Q: The target is the gamma subunit of sulfhydrogenase from Pseudomonadota, with this sequence: MQHSSTYRMRVKKNIRVTAPDCADTVNLLALEPVYGETLQPFMPGQFVRIGIPKLNEPAPGYFAIASCPERPDSYEFFVKNAGPLSAYLCDINEGTELEIEGPMGKGFDLSAFKGSDVYLVGVGTGIAPLRTVWQDIIHHREDYGKVTIYAGFLTSMHQLLTDELEELSRHDIEVSVTLEIGHESWDGPIGYVQHALEADAPDGTNAVACLAGMSAMVDACTETLQNLGFNDDRILLNH

The starting design is a 69-residue minibinder: MKIRLYNDDLSEEELLDAADERALDLIVNEGLSPSEQVDIYADDDGAAVIETNDDSLDTDDGDEIDIYI

Here is the predicted structure of the unmutated complex.
Amino acid sequence: MQHSSTYRMRVKKNIRVTAPDCADTVNLLALEPVYGETLQPFMPGQFVRIGIPKLNEPAPGYFAIASCPERPDSYEFFVKNAGPLSAYLCDINEGTELEIEGPMGKGFDLSAFKGSDVYLVGVGTGIAPLRTVWQDIIHHREDYGKVTIYAGFLTSMHQLLTDELEELSRHDIEVSVTLEIGHESWDGPIGYVQHALEADAPDGTNAVACLAGMSAMVDACTETLQNLGFNDDRILLNH
Amino acid sequence: MKIRLYNDDLSEEELLDAADERALDLIVNEGLSPSEQVDIYADDDGAAVIETNDDSLDTDDGDEIDIYI
């Protein structure tokens, strides 16, 4: 285990964000410092290790931070009810204490790319680390050119942050949602996010991209971005 | 995706510790992107499992990999 400080946080908010009849349960879990402690600052795209105090089971797991990094007072996470720890995290109430290690990871460091267009590409709960990026961009919006988010979901019932994504246009941020399986009234892209990226064909000559997701998606999107003129040092991963 | 670590001579605790080290290494150092969420647990067959929470649009991402250590 790498050296990192461990500290306590408590549940501030824990709400289901997928529709009640969606097969997948995803919760927005917000953690705040316990009394007398301060939240460690984080870089967009970083993650933490979450465990249960004084219990060996479920074992600790790793979760990407999804909250605004500007003067944070809490960490937020999208927790999909899947394994034993994540199932427990979806069930706990306000005030429950958890043990945290981190922040960890390289994050998405955009400080060298001011003046650039920004493209964020992710699928499912992979939008969690990307949310930290777009929320940081909102506080520094004049530093960047065009900002576009490509978000992919299996169906419309699996969409996360629908209202927040719609509101991003007020900050001159465009959003392209792709569904793998559409429905009769769906007019947007169908398939994978890399297909939407190819169809839009953004100009990569003064651009940076942040990718969060499985290696197959990352590889396909990386190839597409390179063909559009993105230099390798401008295609960023948070790990 | 599930990565299962097993060894008949190791305790459950030792297997879970190894899984934690492997998961962090995969996230930080190996260039493979687990999902943005990683669960770690012991299964009923005595293995430690690293499970990535991934809404991947690729069915191969649900594959299980068995590793003896």

Where does it sit?

A: It lies against the target strand containing Y62 and F63, reaching F47, R49 and the stretch from K80 to S86. All structures and binding effects here are computed predictions, not experimental findings.

Q: What does the binder edit Q37W do?

A: Loop residue Q37 contacts target F63, V79 and K80, hydrogen-bonding to the K80 backbone and S86. The edit is predicted to diminish binding. Tryptophan trades all this for contact with target A82, probably fitting poorly where the slim amide sits.

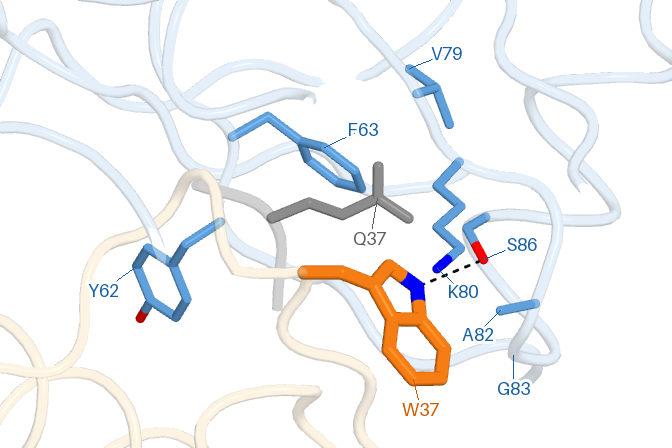
Binder edit Q37W, with the old side chain gray, the new one orange, and target residues including K80, A82 and S86 blue. In every panel, a dashed line is a polar contact in that particular model; the text follows the consensus of the predictions, so the two can differ.

Q: And Y41V?

A: Y41, on the binder's second strand, rests against target P84. Predicted binding diminishes. Valine still reaches P84, but its binder neighbors D39 and I40 lose contacts, suggesting that the larger ring helps seat the strand.

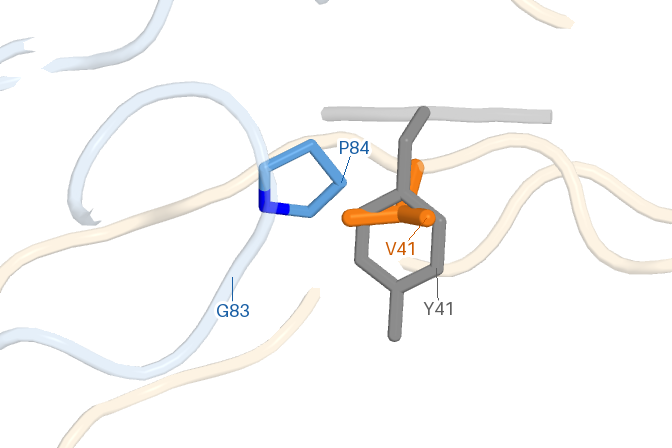
Y41V beside target G83 and P84.

Q: What about N53E?

A: Loop residue N53 touches target K80. Binding is predicted to stay about the same. Glutamate adds a salt bridge to K80, perhaps offset by the cost of shedding water from both charges.

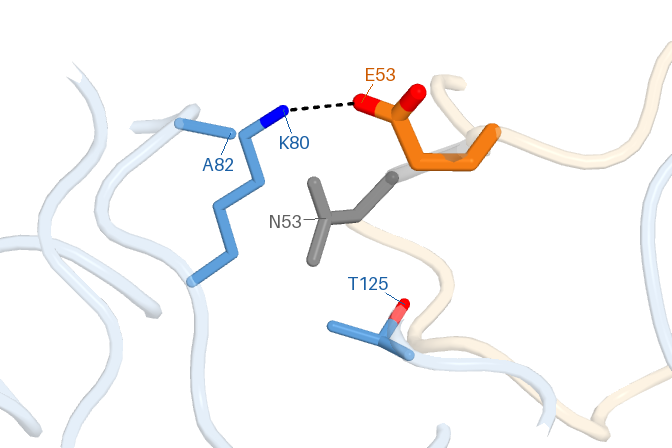
N53E with target K80, A82 and T125.

Q: How does Q37L fare?

A: This replaces the glutamine bonded to target K80 and S86, and is predicted to diminish binding. The binder shifts, leucine meets target Y62, and binder V38 loses its backbone hydrogen bond to that residue. A hydrocarbon side chain apparently cannot replace the amide as an anchor.

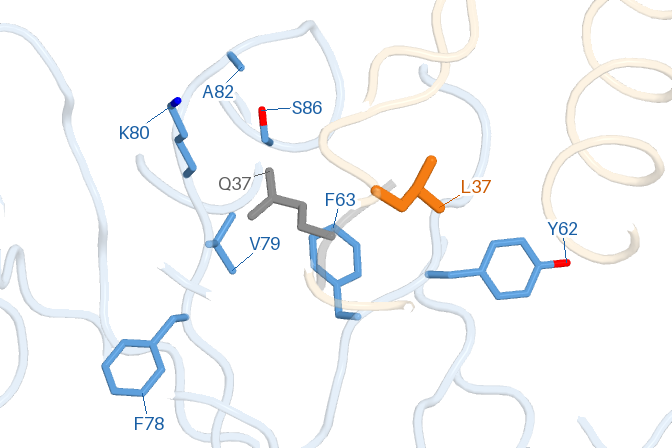
Q37L among target Y62, F63, K80 and S86.

Q: What happens with D39Y?

A: D39, on the second strand, touches target G83 and hydrogen-bonds to the L85 and S86 backbone and the S86 side chain. Modelled binding diminishes. Tyrosine still bonds to S86 but loses the backbone bonds. A carboxylate likely suits this spot because the start of a helix exposes backbone NH groups.

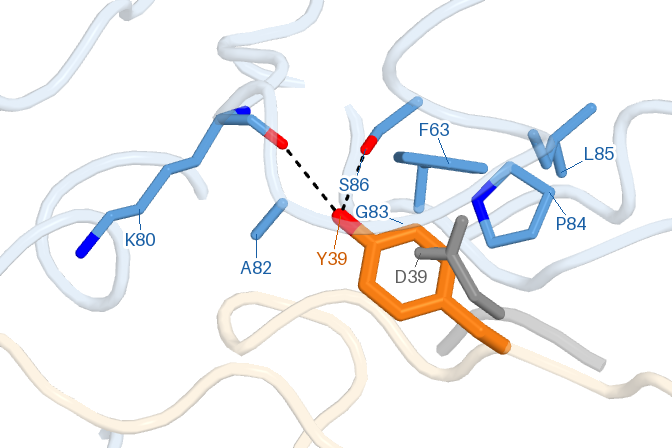
D39Y near target G83, L85 and S86.

Q: And V38Y, next door?

A: V38 lies against target Y62, their backbones hydrogen-bonded. The candidate leaves predicted binding essentially unchanged. Tyrosine keeps both interactions, plausibly because backbone pairing depends little on which of these side chains is present.

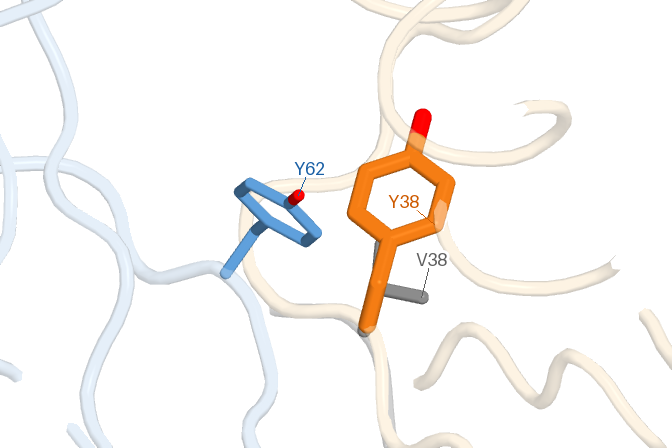
V38Y beside target Y62.

Q: What about Q37K together with D61M?

A: Binder Q37 nestles against target F63, V79 and K80, while binder loop residue D61 has no consistent partner. The pair is predicted to diminish binding sharply, and the binder cannot be placed reliably. Lysine near target K80 may be repelled, but the two edits' effects cannot be separated.

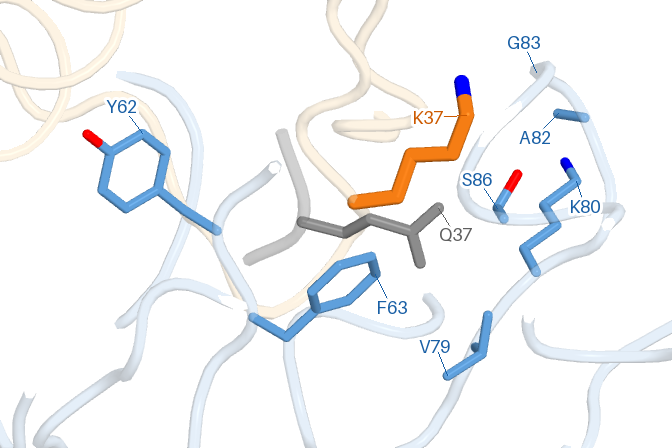
Q37K with target F63, V79, K80 and S86.

Q: What does S56I do?

A: Loop residue S56 contacts target M214. Predicted binding holds about level. Isoleucine only grazes target S215, so its added hydrophobic surface probably goes unused.

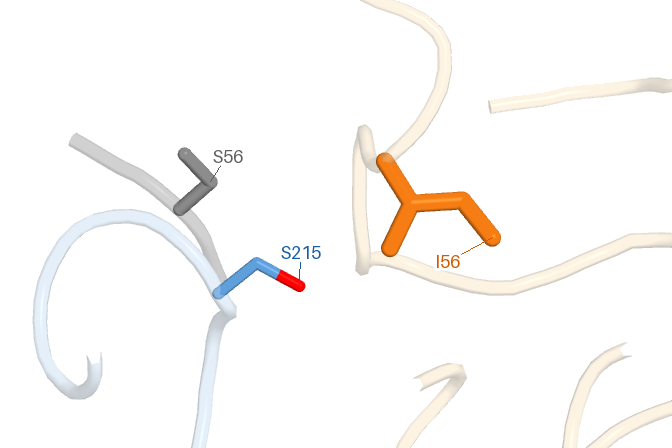
S56I near target S215, with the old binder overlaid on the new pose.

Q: And E21Y?

A: E21, in the binder's first helix, just brushes target M1. Little change in binding is predicted. Tyrosine finds no lasting contact, which may be why. The starting design remains the current lead.

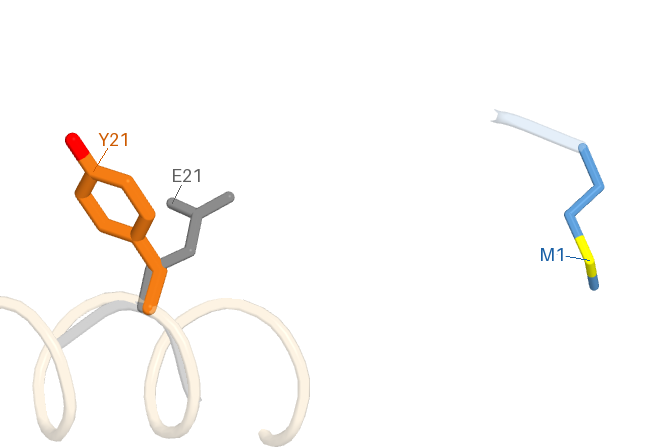
E21Y with target M1.

Q: How about E21K?

A: It replaces the same glutamate at the fringe of target M1, and is predicted to boost binding, making this candidate the current lead. Lysine has no stable partner either, so contacts do not explain the gain. Since tyrosine also removes the negative charge, the added positive charge may be what matters.

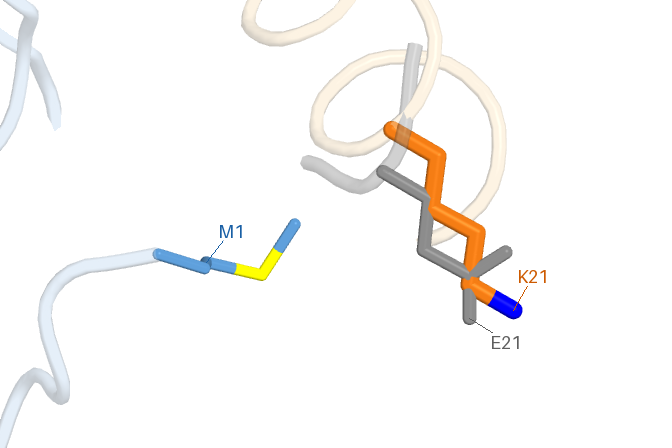
E21K with target M1.

Q: What do D39E and N53E do together?

A: Binder D39 bonds to target L85 and S86, and binder N53 touches target K80. The pair is predicted to boost binding and joins E21K in the current lead. E39 keeps those bonds and adds one to the target G83 backbone, while E53 only skims target K80, A82 and M214. Binder Q37 loses its bond to S86. Longer reach at position 39 is a plausible reason, given that N53E alone looks neutral, but no candidate isolates D39E.

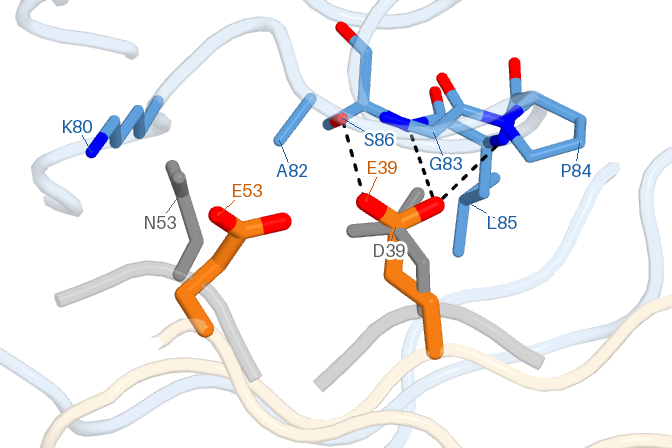
D39E and N53E with target K80, G83, L85 and S86.

Q: What about L24Y?

A: L24, in the first helix, lies against target F47 and Y62. The prediction is a boost in binding, and the current lead takes on this edit. Tyrosine contacts target H3, Y62 and M104, and binder K21 now meets target M1. The broad ring probably covers this largely nonpolar patch more fully.

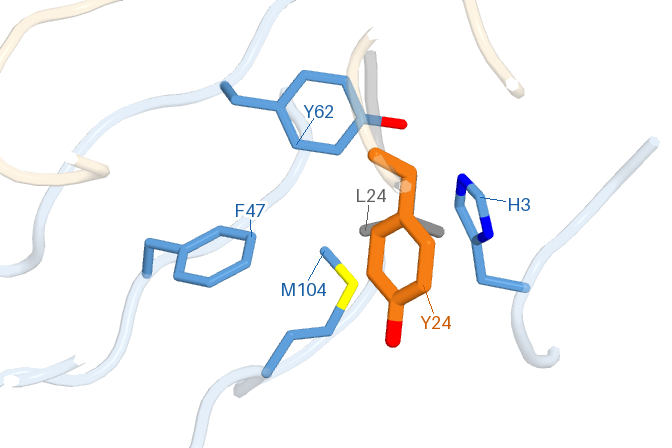
L24Y among target H3, F47, Y62 and M104.

Q: How does Q37M fare?

A: In the current lead, Q37 touches target F63 and K80 and still bonds to the K80 backbone. Methionine is predicted to diminish binding greatly. It contacts target F63, V79, K80 and S86, but the hydrogen bond disappears, and binder G31 and P34 let go of target H239. As with tryptophan and leucine, nonpolar contact seems a poor substitute for the amide's bond.

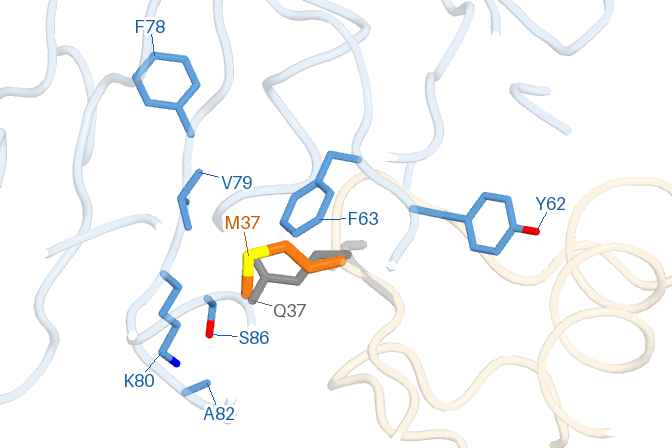
Q37M amid target F63, V79, K80 and S86.

Q: And E39P?

A: E39 hydrogen-bonds to target G83, L85 and S86. Computed binding diminishes steeply, and no dependable arrangement of the complex emerges. Proline removes the carboxylate and, lacking a backbone NH, may also distort the strand.

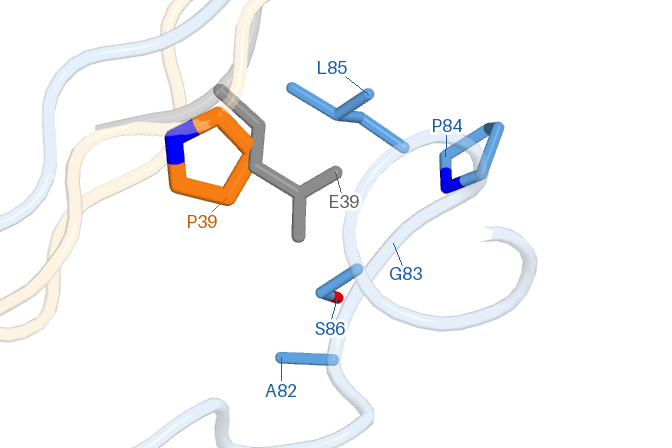
E39P beside target G83, P84, L85 and S86.

Q: What happens with Y24K?

A: Y24 covers target H3, Y62 and M104. This edit is predicted to diminish binding. Lysine keeps contact with Y62 and forms a salt bridge to target E101, but the binder shifts and its P34 leaves target F47 and H239. The charge pair apparently cannot make up for the ring's fit.

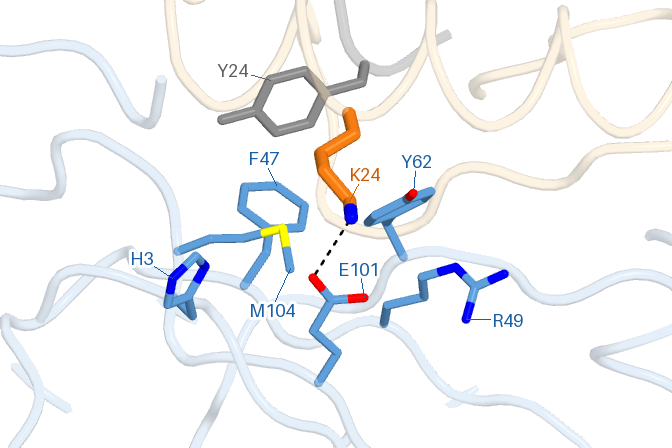
Y24K with target H3, Y62, E101 and M104.

Q: What about L57W?

A: Loop residue L57 has no persistent target contact in the current lead. Tryptophan is expected to diminish binding. It finds no partner either, and binder K21 loses touch with target M1. The contacts offer no clear explanation.

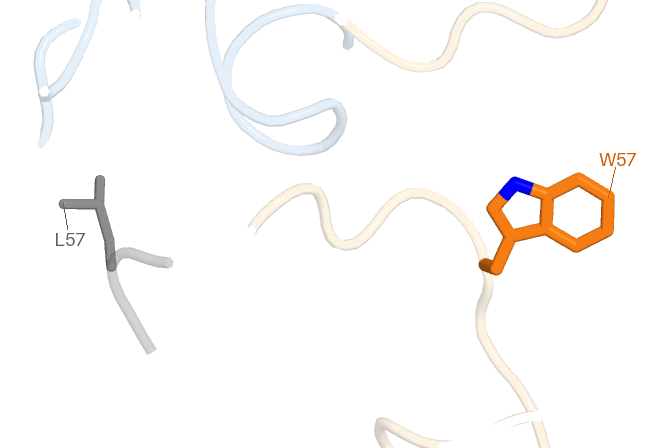
L57W, with the old binder overlaid on the new pose and no target residue close enough to draw.

Q: And P34Y?

A: P34, in the loop before the second strand, sits against target F47, N238 and H239. Binding is predicted to diminish. Tyrosine holds none of these contacts, and binder G31 loses its hydrogen bond to H239. Proline's compact, rigid ring may shape the loop to fit.

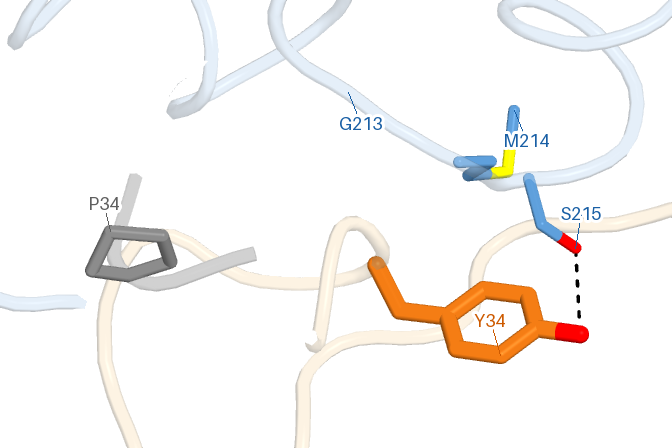
P34Y with target G213, M214 and S215, the old binder overlaid on the new pose.

Q: Which design comes out best overall?

A: The one carrying E21K, L24Y, D39E and N53E: MKIRLYNDDLSEEELLDAADKRAYDLIVNEGLSPSEQVEIYADDDGAAVIETEDDSLDTDDGDEIDIYI

Together, these edits are predicted to boost binding greatly over the start, and the interface is modelled with confidence.

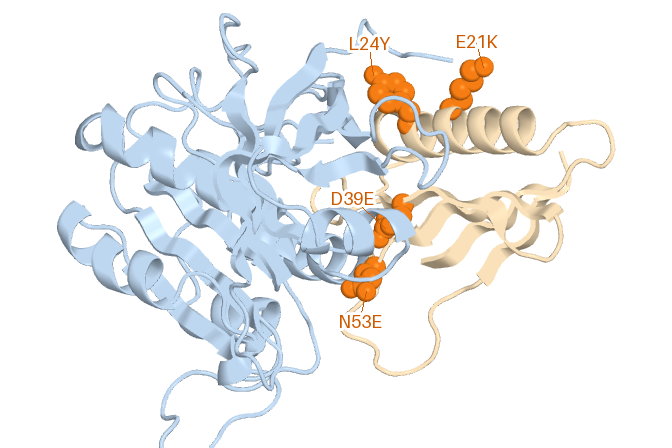
The final complex, with the target pale blue, the binder pale orange and side chains that differ from the start as orange spheres.

Q: So what does this target want from a binder?

A: The predictions favor polar anchors on either side of a backbone pairing. Binder position 37 wants glutamine, bonded to the target K80 backbone. Position 39 wants a carboxylate, glutamate in the best design, facing target G83, L85 and S86. Between them, either valine or tyrosine at 38 pairs with target Y62.

Around that core, they favor rings on the binder: tyrosine at 24 against target H3, Y62 and M104, tyrosine at 41 against target P84, and proline at 34 against target F47, N238 and H239. Lysine at 21 helps for unclear reasons, while positions 53 and 56 tolerate the edits tried. Binder D20, salt-bridged to target R49, and binder I27, against target F47 and Y62, also line the interface, though no candidate tests them.

The predictions argue against trading the polar anchors for hydrophobic side chains, putting proline at 39 or tryptophan at 57, and giving up the ring at 24 for a salt bridge.